# Designing a minibinder for a Streptomycetaceae ATP-binding protein

The target is an ATP-binding protein from Streptomycetaceae.

Target sequence: MYAATATAPAAASPAPYATSGIPPAACTGEVACAWSLPHHPESAGTARRIARALLDVWGTDVDTADVVLLVVSELVTNALKHALPPVTLHLEQRTQSGALHIEVDDGGPTPEDRARAAGRDPEEHGRGSGIVALLATAHGERVLPRGAAHWADLPIAV

Starting binder sequence: MTYEEFSSILKKDFIDMFEFFYDFDIGDDKSRKNYEEDYDEDSSIMDRVIKRYKRELEERKKQ

This is the structural model for those sequences.
Amino acid sequence: MYAATATAPAAASPAPYATSGIPPAACTGEVACAWSLPHHPESAGTARRIARALLDVWGTDVDTADVVLLVVSELVTNALKHALPPVTLHLEQRTQSGALHIEVDDGGPTPEDRARAAGRDPEEHGRGSGIVALLATAHGERVLPRGAAHWADLPIAV
Amino acid sequence: MTYEEFSSILKKDFIDMFEFFYDFDIGDDKSRKNYEEDYDEDSSIMDRVIKRYKRELEERKKQ
């Protein structure tokens, strides 16, 4: 179960940059962080800034960080384009497996997108599969009780 | 995958993402500036990733 909005600095009205600029001191080991994102186009940029701040705390090399930021942008943008709120970004450093996990949870497809998908081959629906498929070690989605999660794993340079 | 195929896929996805942002009516100067900075940042990141992939392909050919 993902209750990310209850643990993220959501709705408390601090600017997302302010919360992303003060990462938890508990960002050691397999730390997982979650952030609630407004459902509007600027949230892709906000998500990148959150991710960049956390990657800096984790000491992620620049080349890996660039790939993470593109994947974050793609996953968040796809949620904004095709899915209902709430939109939640999860970042988890899984040092034991050597992976950085990026996940965006959403409220499921919009009625407009469901109607479009019903009239098309389901396999033609390209929710960021191009960039994510090219850059991620693994990626996929999960059905949630009230939405979906779309995720990607990237290798960590330690 | 060739450099041209890799570059084409990334650029296509970037254009699709940009069209989403462009379709919003950005009515105030602060929001417009934020949008333009986000576009420039994403484009710069994409360019670096594409250039790195090209270098990786060149190194593989030398082996």

All structures and binding outcomes described here are computed predictions, not laboratory measurements.

## The binder's two helices

Problem: With the starting design as the baseline, what does Asp42Leu do in the binder's second helix?

Solution: It is predicted to improve binding, and this mutant becomes the baseline. Asp42 forms a salt bridge with target Arg48 and a hydrogen bond with target Ser73. Leucine gives up these bonds but rests against both residues and reaches target Leu70, suggesting that nonpolar contact is worth more here.

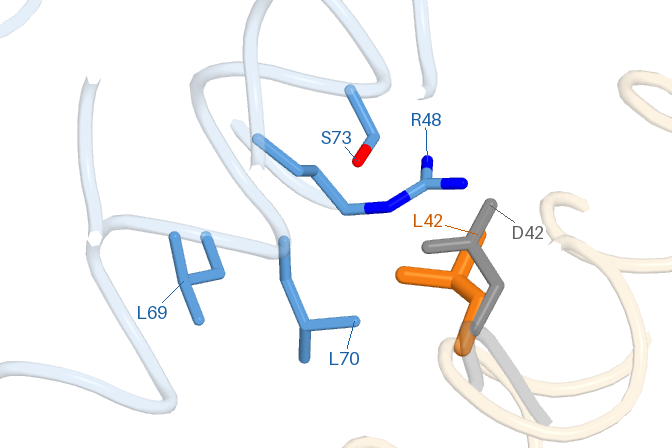
Asp42Leu, with the old side chain in gray, the new one in orange, and target Arg48, Leu69, Leu70 and Ser73 in blue. In every panel, a dashed line is a polar contact in that particular model; the text counts only contacts that most of the models share.

Problem: How does Phe24Glu/Asn34Ile, with a change in each helix, fare?

Solution: Predicted binding is unchanged, so the baseline stays. Glu24 loses the ring's contact with target Pro41, while Ile34 touches target Glu42 without asparagine's hydrogen bond. Either both changes matter little or their effects cancel.

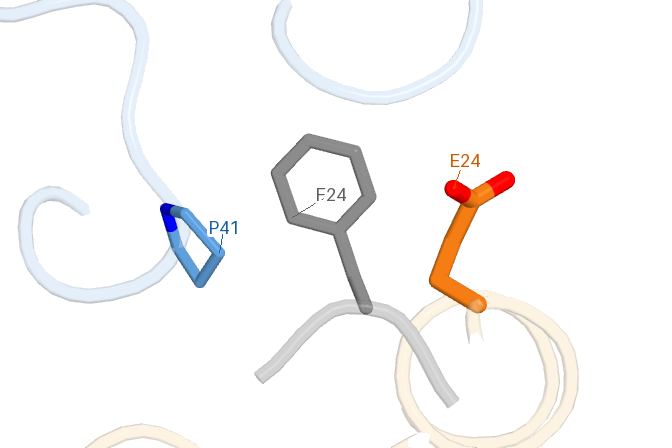
Phe24Glu beside target Pro41.

Problem: What follows from Leu42Phe/Arg48Glu in the second helix?

Solution: The mutant is predicted to bind about as well and is not kept. Phe42 retains leucine's partners and adds target Ile131. Binder Glu48 loses the salt bridge to target Asp66, but also removes a positive charge near target Arg52, so gains and losses may balance.

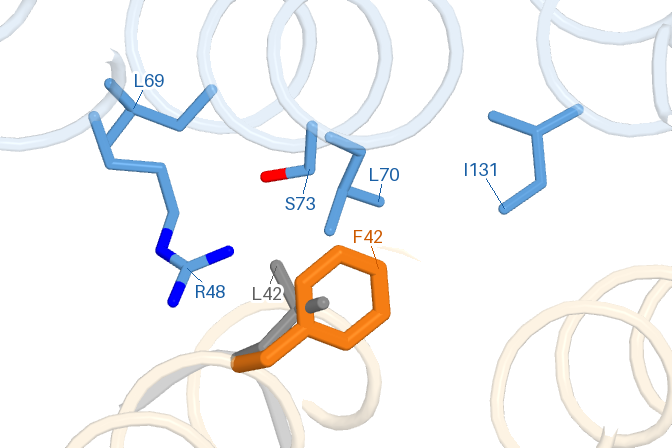
Leu42Phe among target Arg48, Leu70, Ser73 and Ile131.

Problem: Does Arg52Ser, farther along the second helix, make a difference?

Solution: Predicted binding stays level, and the baseline stands. Serine only grazes target Asp63, with which arginine forms a salt bridge. Binder Arg55 takes over that pairing, which may cover the loss.

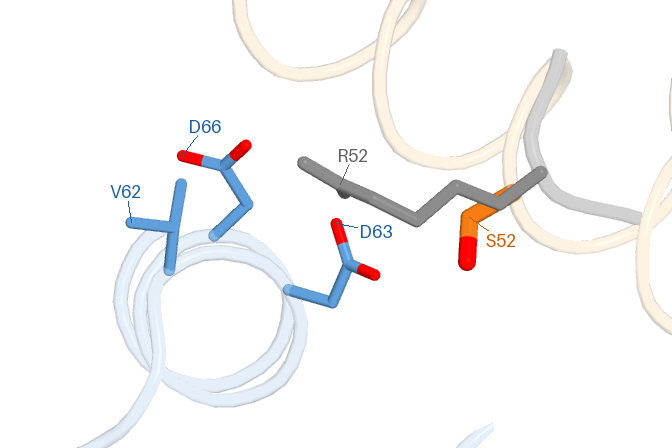
Arg52Ser near target Val62, Asp63 and Asp66.

## The first helix and its aromatic residues

Problem: What is the effect of Phe24Met at the end of the first helix?

Solution: Predicted binding is much the same, and Phe24 remains. Both side chains lie against target Pro41, so this contact does not appear to require an aromatic ring.

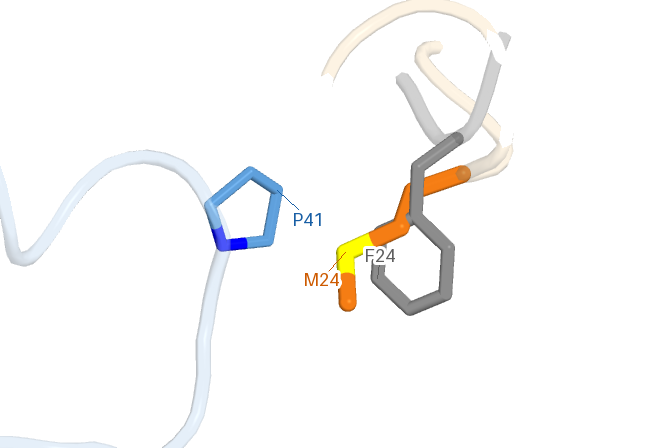
Phe24Met next to target Pro41.

Problem: How does Phe21Val, about a helical turn earlier, compare?

Solution: It is predicted to bind like the baseline and is set aside. Phenylalanine touches target Pro41, Thr77 and Leu80, whereas the shorter valine reaches only Pro41. The ring's extra reach seems to contribute little.

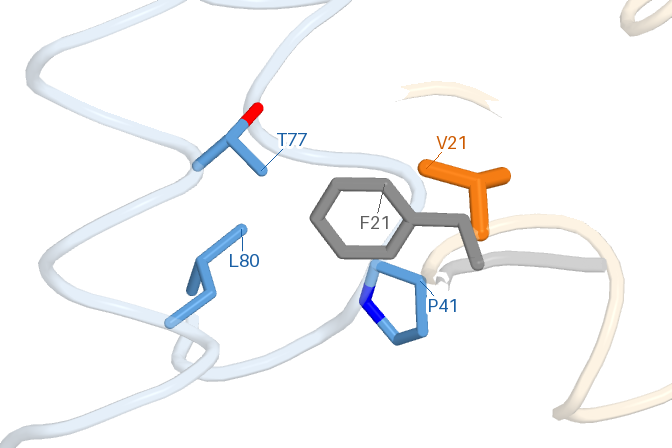
Phe21Val with target Pro41, Thr77 and Leu80.

Problem: What happens when Phe20Trp enlarges the neighboring ring?

Solution: No real shift in binding is predicted, so Phe20 stays. Tryptophan keeps the contacts with target Leu80 and Lys81 and adds Pro41. The site apparently has room for more bulk without rewarding it.

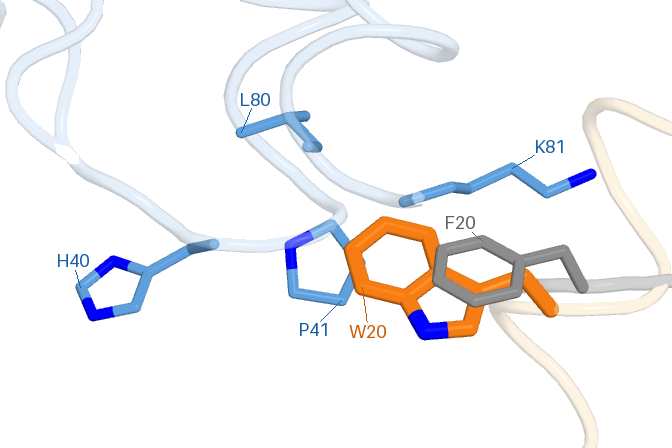
Phe20Trp beside target His40, Pro41, Leu80 and Lys81.

## Charged side chains on both helices

Problem: Lys12Gln removes a positive charge from the first helix. What results?

Solution: Predicted binding is unaffected, and the change is dropped. Neither lysine nor glutamine makes a lasting contact with the target, which probably explains the indifference.

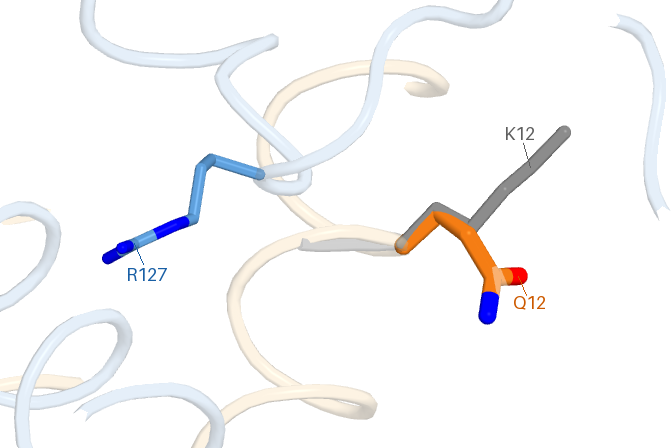
Lys12Gln shown with target Arg127.

Problem: What does lengthening the adjacent acid, Asp13Glu, do?

Solution: The mutant is predicted to bind no better or worse, leaving the baseline in place. Both acids touch target Gly130 and Ile131, but glutamate lacks aspartate's hydrogen bond to the Ile131 backbone. Both also hold a negative charge near target Glu74, so any repulsion there likely persists.

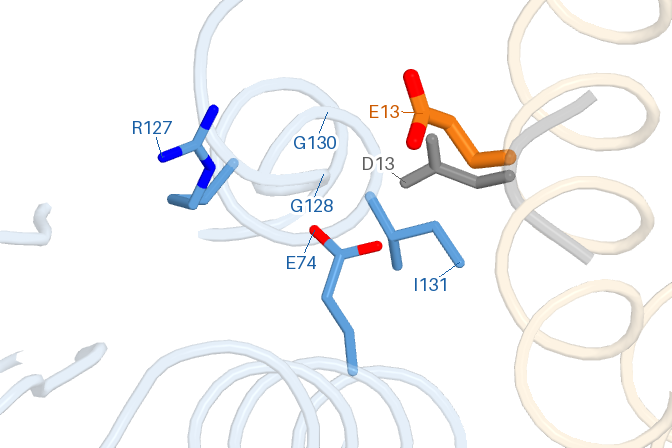
Asp13Glu near target Glu74, Gly130 and Ile131.

Problem: How does the binder respond to the charge reversal Lys12Glu?

Solution: Predicted binding is again unchanged, and Lys12 is retained. Glutamate, like lysine, finds no consistent partner on the target. Positive, neutral and negative side chains all seem acceptable here.

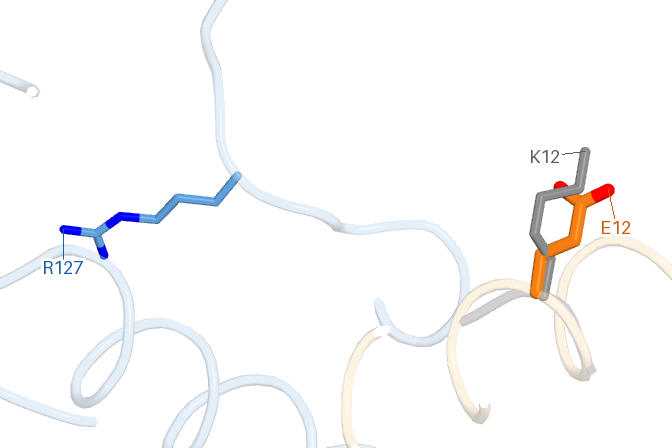
Lys12Glu shown with target Arg127.

Problem: What comes of Arg52Met in the second helix?

Solution: Binding is predicted to hold steady, and the mutant is not adopted. Methionine touches target Asp63 and Val67 but cannot form arginine's salt bridge. As with serine, binder Arg55 pairs with Asp63 instead, which may make binder Arg52 replaceable.

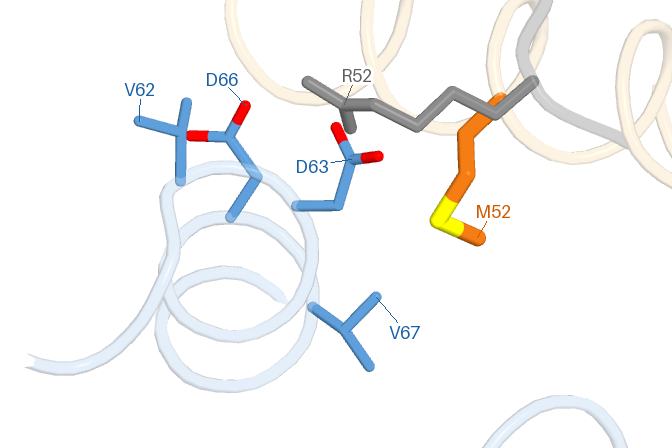
Arg52Met beside target Asp63, Asp66 and Val67.

## The connecting loop and second helix

Problem: What does Asp25Met do in the loop between the binder's helices?

Solution: It is predicted to boost binding and joins Leu42 in the baseline. Aspartate has no stable contact with the target, while methionine settles against target Glu42. The benefit could come from that contact, from removing a negative charge near an acidic residue, or from both.

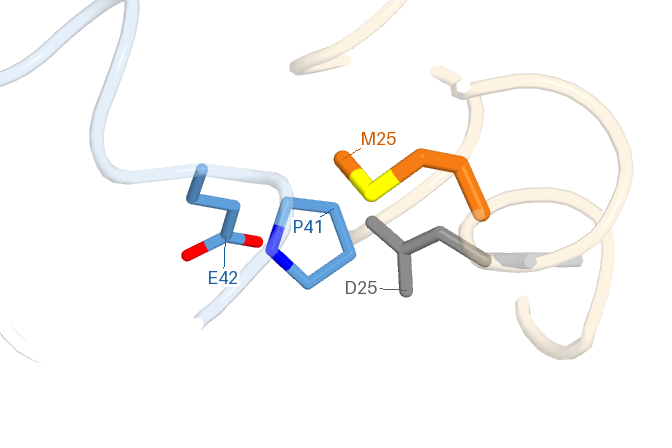
Asp25Met near target Pro41 and Glu42.

Problem: How does Asp38Gln/Val49Trp in the second helix fare?

Solution: Predicted binding is sharply reduced, and both changes are discarded. Gln38 trades a salt bridge with target Arg48 for hydrogen bonds to that residue and to the backbone of target Pro41 and Gly45. Trp49 keeps valine's contacts with target Leu70 and Leu135 but touches Val67 instead of Asp66, and binder Leu42 loses contact with Leu70. The lost charge pair and crowding by tryptophan are both plausible causes, which this mutant cannot separate.

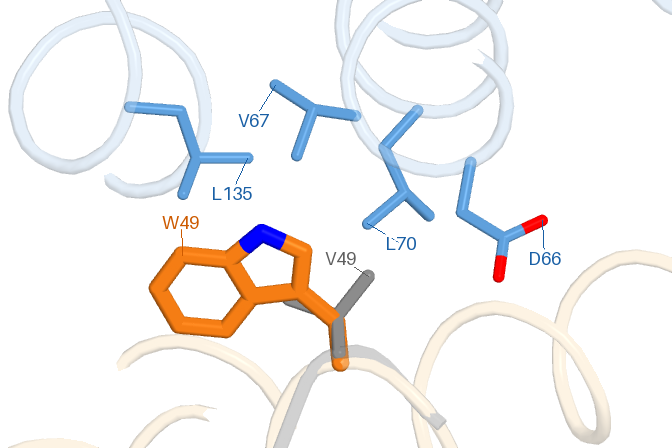
Val49Trp among target Asp66, Val67, Leu70 and Leu135.

Problem: What is the result of Ile45Phe on the same helical face?

Solution: It is predicted to bind about equally well, so Ile45 stays. Either side chain covers target Asp66, Leu69 and Leu70, although with phenylalanine binder Val49 no longer touches Asp66. Isoleucine seems to supply enough nonpolar surface already.

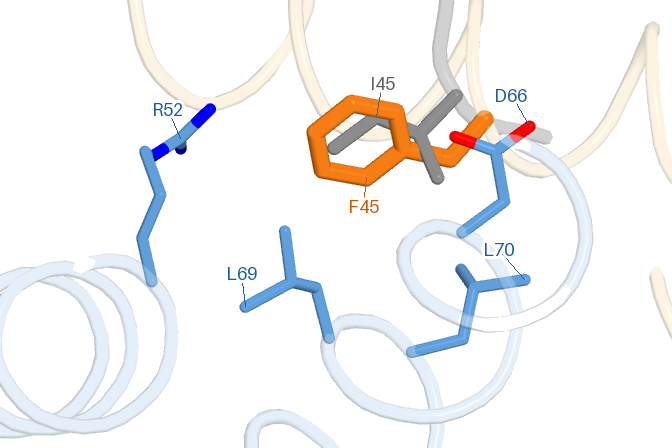
Ile45Phe with target Arg52, Asp66, Leu69 and Leu70.

## Around target Glu74, Leu70 and Pro41

Problem: What does Asp13Ser do in the first helix?

Solution: Predicted binding is improved, and Ser13 enters the baseline. Serine still touches target Ile131, without the backbone hydrogen bond, and now forms a hydrogen bond with target Glu74. Since glutamate here brings no gain, the likely reason is that a neutral partner for Glu74 replaces a repelling charge.

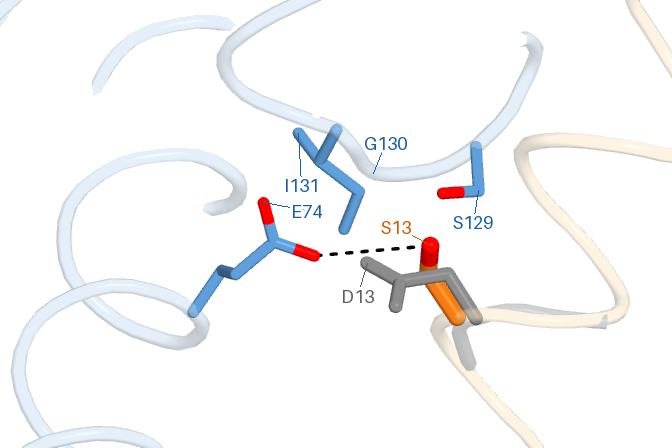
Asp13Ser near target Glu74, Ser129, Gly130 and Ile131.

Problem: On this baseline, what happens when Leu42Asp restores the starting residue?

Solution: The change is predicted to impair binding, so Leu42 stays. Aspartate regains the salt bridge with target Arg48 but loses contact with target Leu70 and Ser73. The bonds from binder Ser13 to target Glu74 and from binder Glu41 to target Arg48 also disappear. This supports the view that the site prefers a nonpolar side chain, despite the nearby arginine.

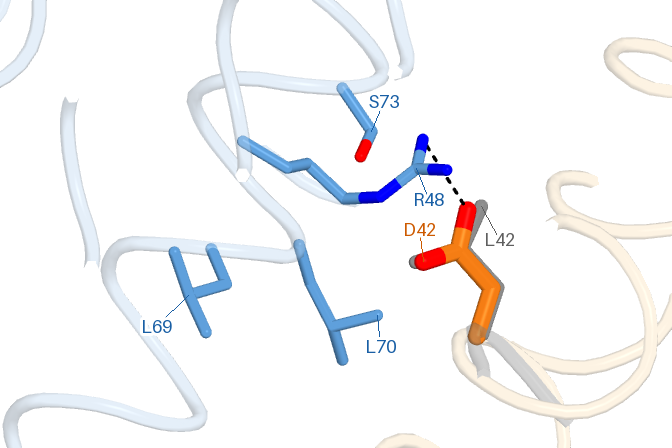
Leu42Asp among target Arg48, Leu69, Leu70 and Ser73.

Problem: Phe24Asn/Asp47Asn puts an asparagine in each helix. How does it compare?

Solution: The mutant is predicted to bind far better and becomes the baseline. Asn24 touches target Pro41 as phenylalanine does, and neither Asp47 nor Asn47 engages the target consistently. Elsewhere, binder Met17 gains contact with target Glu74, and binder Phe21 shifts from target Ala44 and Thr77 to Glu42. These small rearrangements do not explain so large a gain, and neither change can be credited alone.

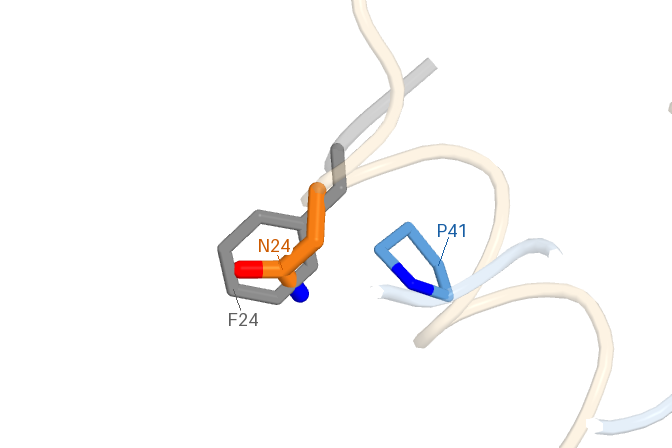
Phe24Asn beside target Pro41.

Problem: What is the effect of Leu42Phe/Arg48Phe in the second helix?

Solution: Predicted binding is essentially unchanged, and the baseline is kept. Phe42 still touches target Leu70 and Ser73 but exchanges target Arg48 for Ile131. Binder Phe48 only brushes target Asp66, losing the salt bridge. Phenylalanine seems tolerated at position 42, though both mutants carrying it also alter position 48, leaving its own effect uncertain.

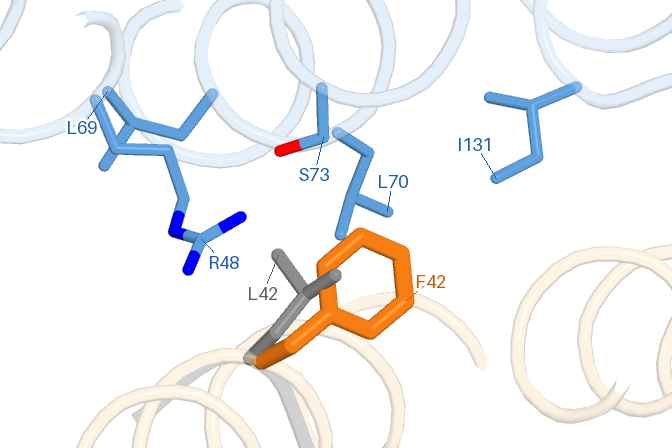
Leu42Phe with target Arg48, Leu70, Ser73 and Ile131.

## The whole interface

The best design overall carries Asp13Ser/Phe24Asn/Asp25Met/Asp42Leu/Asp47Asn. It is predicted to bind far better than the starting design, and its interface is modelled with confidence.

Final binder sequence: MTYEEFSSILKKSFIDMFEFFYDNMIGDDKSRKNYEEDYDELSSIMNRVIKRYKRELEERKKQ

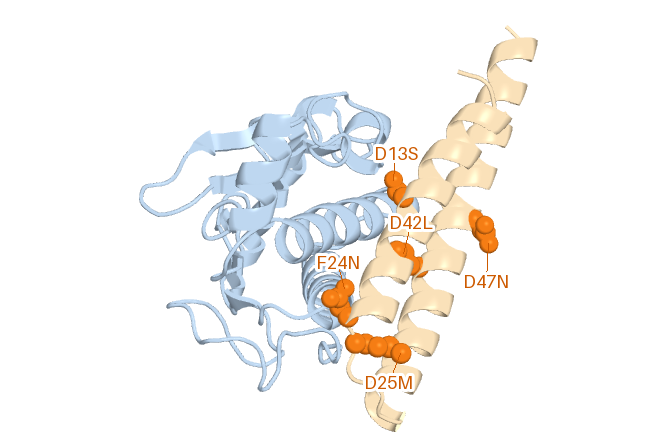
The final complex, with the target in pale blue, the binder in pale orange, and side chains that differ from the start as orange spheres.

The predictions favor a binder with a nonpolar face spanning both helices. In the first, Phe6, Ile9 and Leu10 gather around target Leu134, Met17 lies over target Ser73, Glu74 and Thr77, and Phe20 and Phe21 meet target Pro41. In the second, Leu42, Ile45 and Val49 surround target Leu70. Complementary charges border this face: binder Asp38 and Glu41 pair with the cluster of target Arg48, Arg49 and Arg52, while binder Arg48 and Arg52, which appear replaceable, pair with target Asp66 and Asp63.

The clearest predicted preferences are for nonpolar leucine at binder position 42, a small neutral hydrogen-bonding side chain such as serine at 13, and methionine at 25, although Met25's contact does not persist in the final model. Asn24 and Asn47 are favored as a pair, for reasons the contacts leave open. Position 12 is indifferent to charge, and extra bulk at 20 or 45 brings no predicted gain. The predictions argue against an acid at 13, aspartate at 25 or 42, and combining glutamine at 38 with tryptophan at 49.